A binder at this site has to cover exposed methionine, leucine and proline side chains while also accommodating the acids and arginines among them. Burying nonpolar surface is generally favorable, whereas taking water away from a charge is costly unless a partner replaces it. The target was the quinol monooxygenase YgiN from Actinomycetota, possibly a single domain of it, and the binder was a 112-residue nanobody. All structures and binding outcomes here were computed, not measured.

Target sequence: MHVMIRSKVGAEHVERSLELLREVYAELDRVRPERLRYASYQLDDKVTFVAFAEMDGPEVLRPLEAFQRYRAALDEFCEDPPELTMLDEVGSYGFR

Starting nanobody: EVQLVESGGGLVQAGGSLRLSCVASGIILSRHTLAWYRQPPGNERDWVATITRRSTHYADSVKGRFTVSRDNAKNTLYLQMNSLEPEDTATYYCWDWYDFIWGQGTLVTVSS

Modelled complex:
């Protein structure tokens, strides 16, 4: 499955959000889950983050402790819950 | 504490219908992205349907037969299952993408 996650954080939480995301990617580098592709982007407004995930289901994410800390922090940082959108892949290049 | 409790499973003949419910406590479901998954006997959990704040999405195997919906007043997610086939036999789970939790599941058995 392919998903896009859009999160808008309060401006006072941007630095902490980036710090938590760095911990997520450090965890991914160590664990190297086989059935996950994940990428995160910060938009030019600095407060909006977009992530793309390819996975079979949410079970690949559940044991990732840094990811769970980041996700839980978004409850405080976001006024509206992160928006998850189901995607159909049309194609990709350089994402291997 | 957030909890999801599925119900409405049971034994049904092929071609029949069932409506599954997932009742949430500790959260307001209308703001969440929710999904139904199913686990056939001896197999992994398979995605069935997703409901976002704006849209619904279905696995190809259930399109046109299953409908996901929610009732905000009852804080409940539904799965209407029509034209059931023996291949639909599974334990059905609801999933909350925001809180990262499963319900306990409800068993659906479709006899031929």
């Amino acid at each position: 499955m392919h998903v896009m996650i859009r999160s808008k954080v309060g401006a006072e939480h941007v630095e902490r959000s980036l710090e938590l995301l760095r911990e997520v990617y450090a965890e991914l580098d160590r664990v190297r889950p086989e059935r996950l592709r994940y990428a995160s982007y910060q938009l030019d407004d600095k407060v909006t983050f977009v992530a793309f995930a390819e996975m079979d289901g949410p079970e690949v994410l559940r044991p990732l402790e840094a990811f769970q800390r980041y996700r839980a922090a978004l409850d405080e940082f976001c006024e509206d819950p992160p928006e998850l959108t189901m995607l159909d892949e049309v194609g990709s290049y350089g994402f291997r | 504490e957030v909890q999801l409790v599925e119900s409405g499973g049971g034994l049904v003949q092929a071609g029949g219908s069932l409506r599954l419910s997932c009742v949430a406590s500790g959260i307001i479901l209308s703001r969440h992205t929710l999904a139904w998954y199913r686990q056939p006997p001896g197999n992994e959990r398979d995605w069935v349907a997703t409901i976002t704040r704006r849209s619904t999405h279905y696995a190809d195997s259930v399109k046109g037969r299953f409908t996901v919906s929610r009732d905000n007043a009852k804080n409940t997610l539904y799965l209407q299952m029509n034209s059931l086939e023996p291949e639909d036999t599974a334990t059905y789970y609801c999933w909350d993408w925001y809180d990262f939790i499963w319900g306990q599941g409800t068993l659906v058995t479709v006899s031929s």

Residues are numbered sequentially along each chain, without an antibody numbering scheme. Every mutation was in the nanobody, and each mutant was made from and compared with the template, meaning the best design up to that point.

## Mutant 1: F100D

F100D was far inferior to the template by the score. In CDR3, F100 had rested against target L61, R62, F67 and R71, with a backbone hydrogen bond to R62. The mutant could not be placed reliably on the target. Aspartate might seem suited to the arginines, but the result suggested that covering this partly nonpolar surface mattered more than matching its charge.

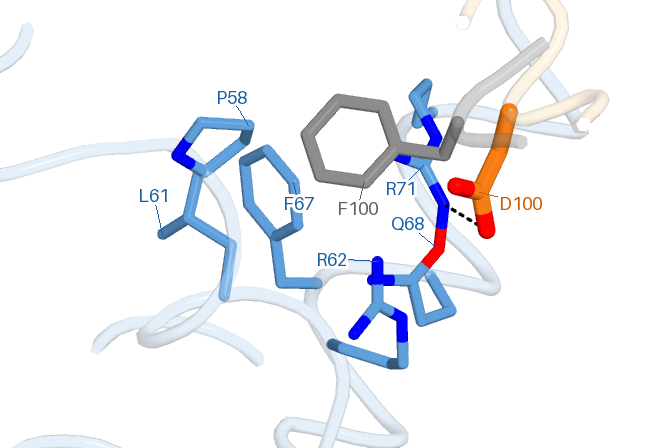
F100D is shown near target L61, R62, F67 and R71, with the old side chain gray, the new one orange and target residues blue. Dashes in these pictures mark polar contacts in a single prediction; the discussion ignores those that don't recur across predictions.

## Mutant 2: R31L+T33Y+I101E

By the score, R31L+T33Y+I101E was far inferior. In CDR1, R31 had formed a salt bridge with target D80, hydrogen bonded to the E79 backbone and leaned on P81, while T33 lay against target L84. I101 in CDR3 had only grazed target R62. With no dependable model of the complex, the lost charge, added bulk and new acid could not be assessed separately.

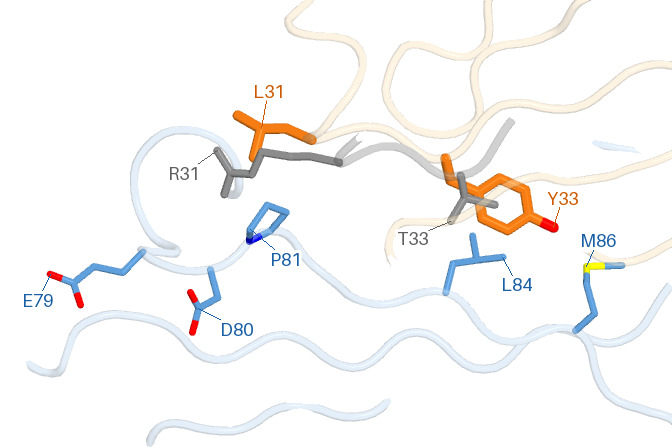
T33Y and R31L are shown with target E79, D80, P81 and L84.

## Mutant 3: W97M

The W97M mutant was also far inferior by the score. This CDR3 tryptophan had spanned target M1, M55, P58 and L84, and its replacement left the binding position uncertain. Methionine is hydrophobic too, so the patch probably needed the breadth and rigidity of the indole ring as well as its nonpolar character.

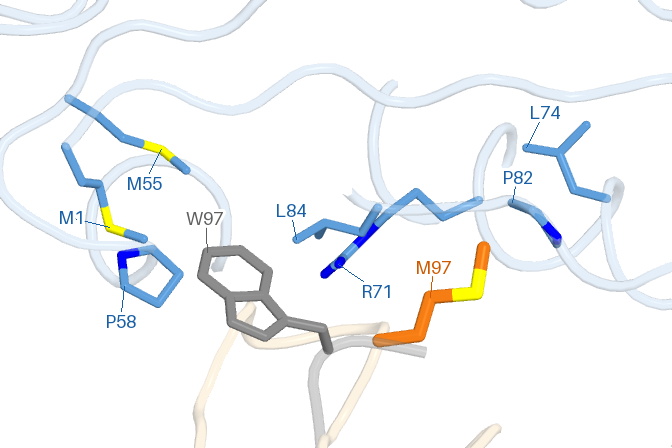
W97M is shown among target M1, M55, P58 and L84.

## Mutant 4: I101N

I101N proved far inferior by the score. No convincing complex emerged, and the faint contact between the original isoleucine and target R62 did not explain so large an effect. A nonpolar side chain here may have helped to hold CDR3 in shape.

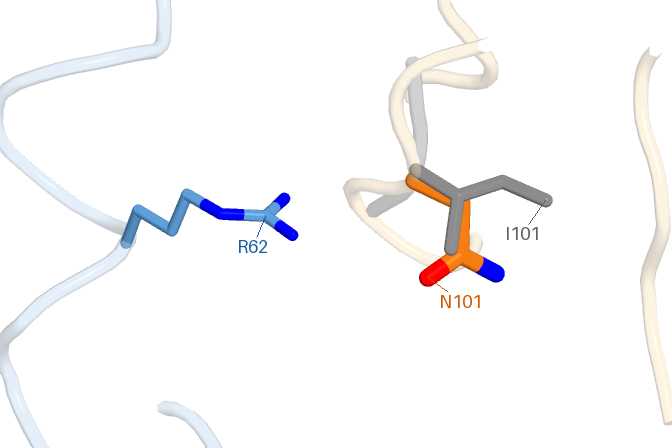
I101N is shown beside target R62.

## Mutant 5: R53L

With R53L, the nanobody was far inferior by the score. R53 in CDR2 had made a salt bridge to E83 on a target strand, which leucine cannot do. The mutant had no trustworthy placement, suggesting that this charge pair helped to locate the loop.

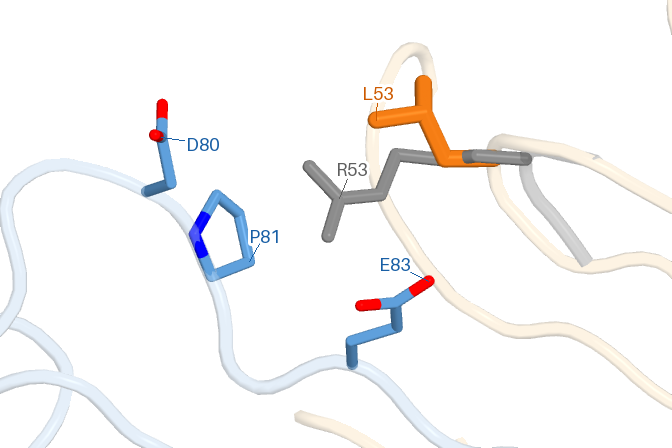
R53L is shown with target D80, P81 and E83.

## Mutant 6: R54N

R54N was about level with the template by the score and was not kept. R54 in CDR2 had also paired with target E83, whereas asparagine made no lasting contact. The neighboring arginines were thus unequal, perhaps because R53 was enough to satisfy the glutamate.

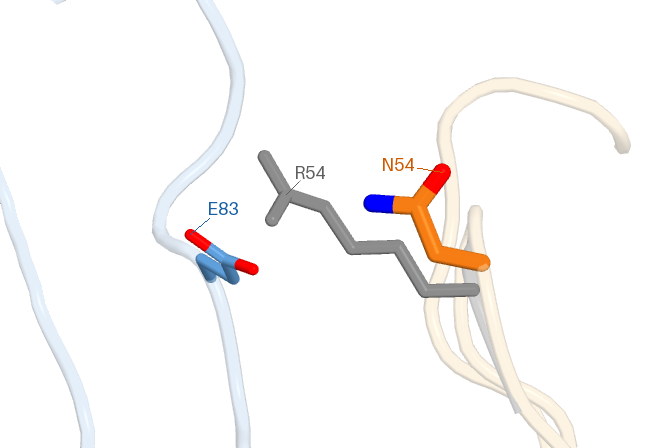
R54N is shown near target E83.

## Mutant 7: R31D+T33I+Y98F

The combination R31D+T33I+Y98F was far inferior by the score. It reversed the charge facing target D80, enlarged the residue against target L84, and removed the hydroxyl from Y98, a CDR3 residue lying on target P81 and P82. Repulsion between the aspartates was plausible, but the complex was too uncertain to inspect and no single mutation could be blamed.

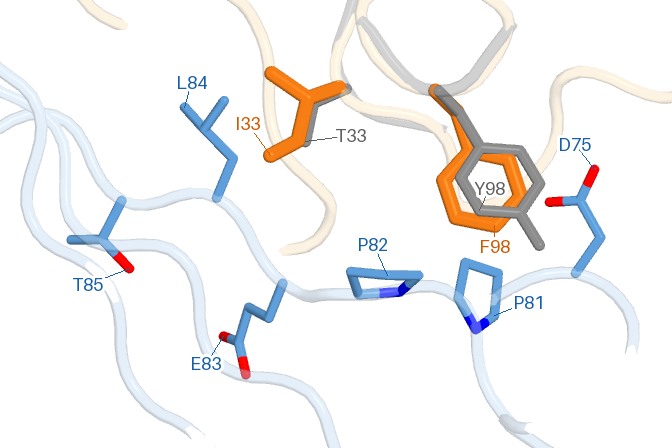
Y98F and T33I are shown near target P81, P82 and L84, with the mutant laid onto the template's pose.

## Mutant 8: I101V

The score rated I101V about equal to the template, which was retained. Valine lost the marginal contact with target R62. Its tolerance, in contrast to asparagine, fitted a need for nonpolar character at this position more than for direct contact.

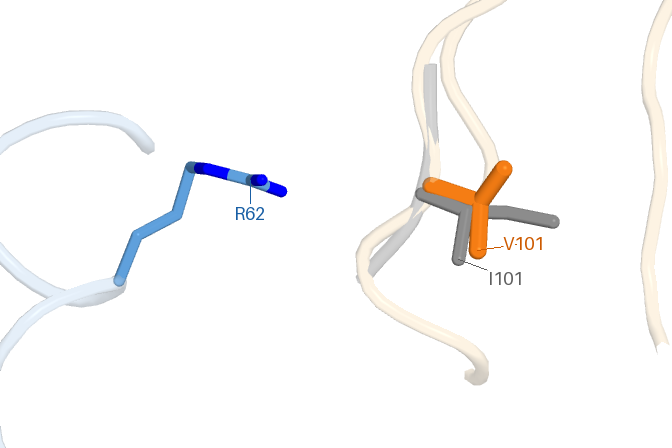
I101V is shown beside target R62.

## Mutant 9: T52A+Y98F+F100L

T52A+Y98F+F100L was comparable by the score and was not adopted. In CDR2, A52 skimmed target L84 as threonine had. F98 stayed on target P81 and P82 but lost the backbone hydrogen bond to R71. L100 preserved the contacts with target L61, R62 and F67 and touched Q68 in place of R71, while binder R53 gained a salt bridge to target D80. In this combination, at least, leucine appeared able to do much of the phenylalanine's work.

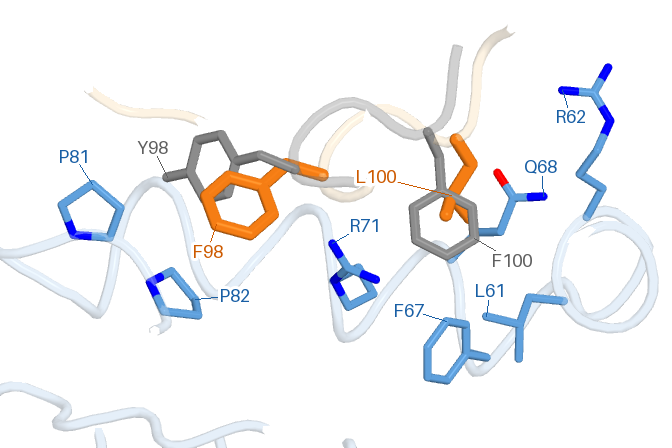
F100L and Y98F are shown with target L61, R62, F67, Q68, P81 and P82.

## Mutant 10: H57Y

H57Y was superior by the score and became the template. Both histidine and tyrosine at this CDR2 position lay against target M86, so the gain involved no new partner. The larger, less polar ring probably covered the methionine better, as aromatic faces pair well with its sulfur-containing side chain.

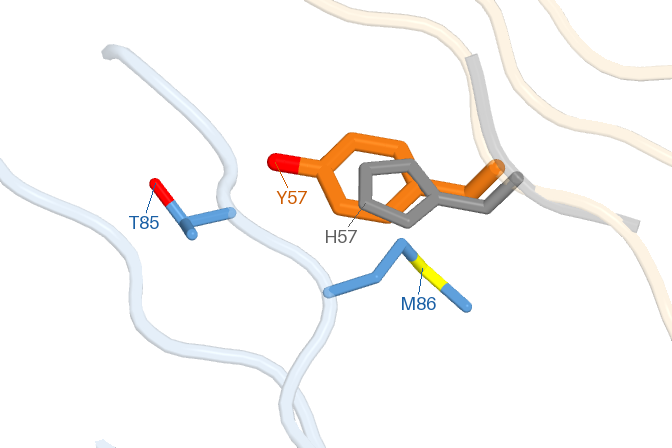
H57Y is shown against target T85 and M86.

## Mutant 11: R31F

Against the new template, R31F was inferior by the score. Arginine had paired with target D80 and rested on P81, but phenylalanine found no stable partner. This acidic loop seemed better served by a long, flexible cation than by a ring.

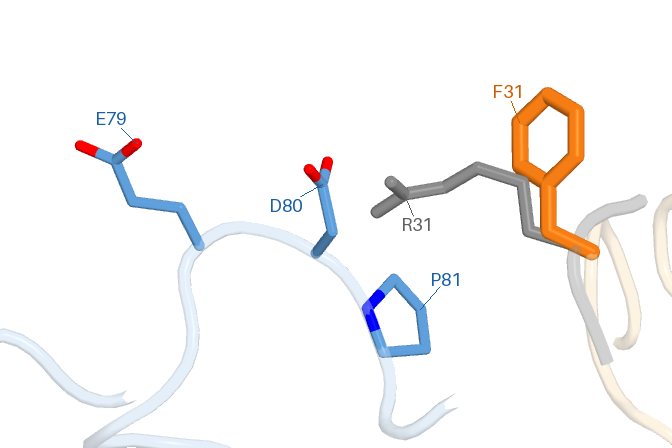
R31F is shown near target E79, D80 and P81.

## Mutant 12: T50A+Y98D+F100Y

By the score, T50A+Y98D+F100Y was far inferior. A50 in CDR2 hardly reached target M86, which threonine had covered. D98 kept the backbone hydrogen bond to target R71 but gave up the tyrosine's contacts with D75, P81 and P82. Y100 retained only target L61. Binder W47 picked up target M1, but R31 and W95 lost their packing on target P81 and R62, respectively. The damage was widespread and could not be assigned to one mutation.

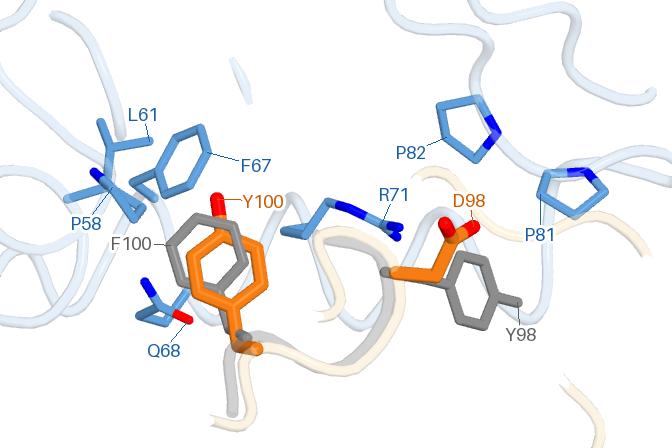
F100Y and Y98D are shown with target L61, F67, R71, P81 and P82.

## Mutant 13: T33A

T33A was superior by the score and was carried forward alongside H57Y. Alanine touched target L84 more lightly than threonine had, yet binder W47, T52 and Y57 gained contacts with target M1, L84 and T85, respectively. The smaller residue may have let this face of the nanobody settle closer. The improvement came even though R31 lost its salt bridge to target D80 and Y98 lost contact with target D75.

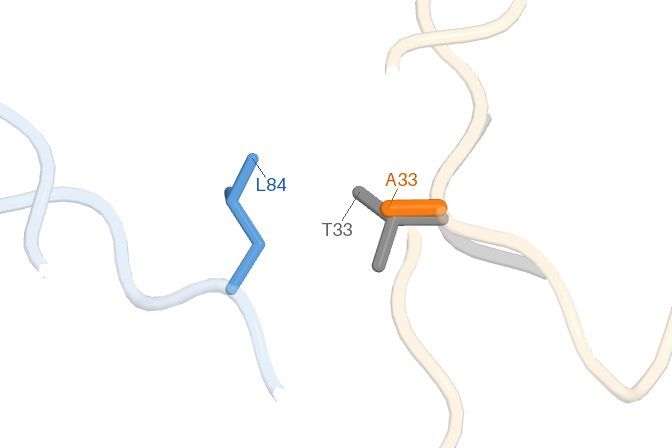
T33A is shown beside target L84.

## Mutant 14: L29V+Y98L+D99K

The triple mutant L29V+Y98L+D99K was superior by the score and took over as the template. Position 29 in CDR1 made no persistent target contact before or after. L98 kept the backbone hydrogen bond to target R71 and packed against P82, giving up the tyrosine's packing on R71 and hydrogen bond to the P82 backbone. In CDR3, D99 had lacked a steady partner, whereas K99 formed a salt bridge with target D75.

Elsewhere, R31 recovered its pairing with target D80 and F100 added packing on target P58 and R71, while W97 and W102 lost target M86 and P58, respectively. The charge reversal was an appealing explanation, since D99 had sat close to the like-charged D75 in the starting design, but it was never tested alone.

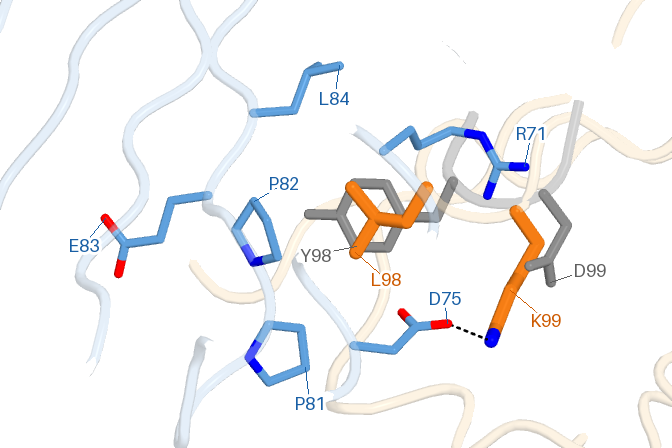
Y98L and D99K are shown with target R71, D75, P81 and P82.

## Mutant 15: W97F+L98F+F100D

W97F+L98F+F100D came out far inferior by the score. F97 kept target M55 and L84 and reached I5, but lost M1 and P58. F98 lay on target P82 and L84 without the backbone hydrogen bond to R71. D100 formed salt bridges with target R62 and R71 while abandoning P58, L61 and F67. Binder W95 and W102 also lost target R62 and E59, respectively. The new charge pairs apparently could not make up for the combined losses.

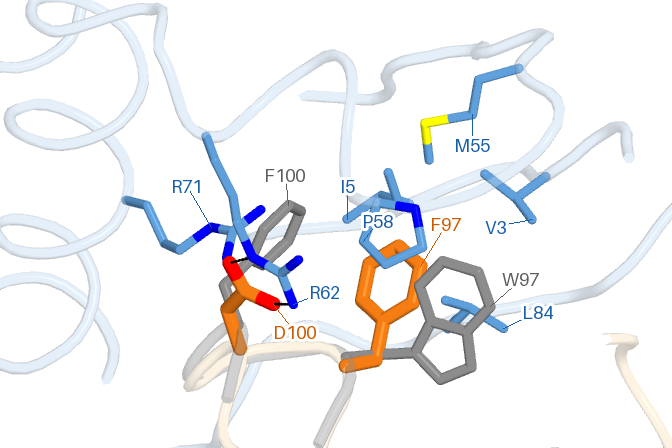
F100D and W97F are shown with target I5, M55, P58, R62, R71 and L84.

## Mutant 16: I101L

I101L was essentially tied with the template by the score, so isoleucine stayed. Leucine did not maintain the slight contact with target R62. As with valine, an aliphatic side chain seemed sufficient.

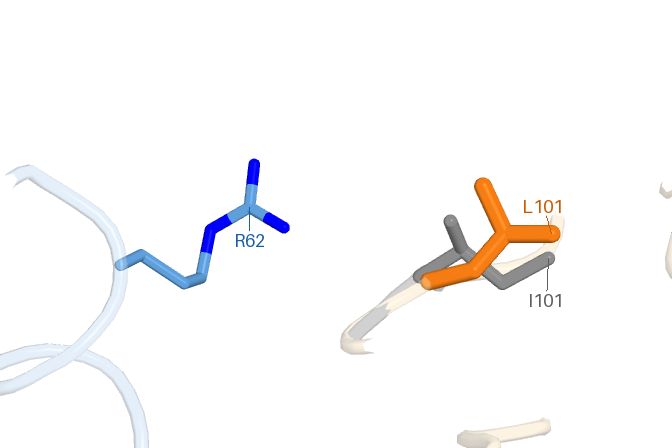
I101L is shown beside target R62.

## Mutant 17: T50L+K99R+F100N

The score found T50L+K99R+F100N far inferior. L50 still lay on target M86, and R99 preserved the salt bridge to target D75. N100 hydrogen bonded to target Q68 and touched R71, but lost P58, L61, R62 and F67. Binder W97 shifted from target M1 and M55 toward I5, R71 and P82, and W95 lost target R62. The contacts made position 100 the likeliest cause, although it was not isolated.

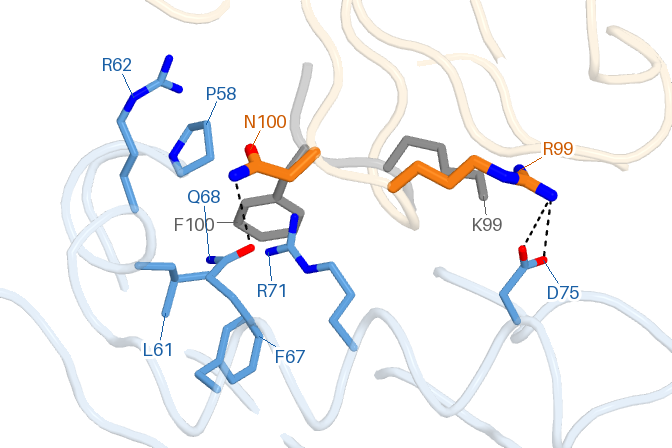
F100N and K99R are shown with target L61, R62, F67, Q68, R71 and D75.

## Mutant 18: T50D

T50D was inferior by the score. Aspartate remained against target M86, while binder W102 lost its packing on target E59. Placing a carboxylate against methionine, with no compensating charge, probably carried a desolvation cost.

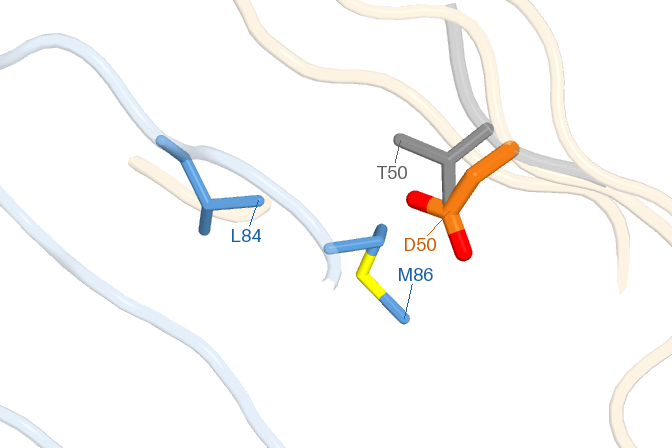
T50D is shown near target L84 and M86.

## The best design and the target's preferences

The best design was mutant 14, which carried L29V+T33A+H57Y+Y98L+D99K. It was far superior to the starting nanobody by the score, and its interface was predicted with confidence.

Final nanobody: EVQLVESGGGLVQAGGSLRLSCVASGIIVSRHALAWYRQPPGNERDWVATITRRSTYYADSVKGRFTVSRDNAKNTLYLQMNSLEPEDTATYYCWDWLKFIWGQGTLVTVSS

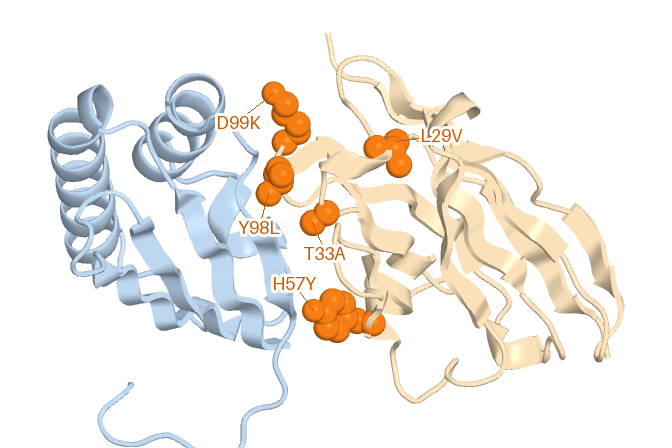
The final complex is shown with the target pale blue, the binder pale orange and the side chains that differ from the start as orange spheres.

The predictions favored a hydrophobic CDR3 core, with the broad ring of W97 over target M1, M55, P58 and L84, and F100 against target L61, R62, F67 and R71. Leucine at 100 was tolerated in one combination. Binder Y37, W95 and W102 flanked this core around target P58, E59 and R62, but were never varied. Along the target strand bearing L84 and M86, the models preferred a small residue at 33, tyrosine at 57 and neutral threonine at 50.

At the acidic rim, they favored R53 facing target E83 and R31 near target D80, while R54 was replaceable by asparagine. K99 opposite target D75 was favored as part of a set with L98 and V29. The changes predicted to be worth avoiding were a smaller side chain at 97, polar residues at 100 or 101, an acid at 50, and hydrophobic replacements for the arginines at 31 and 53.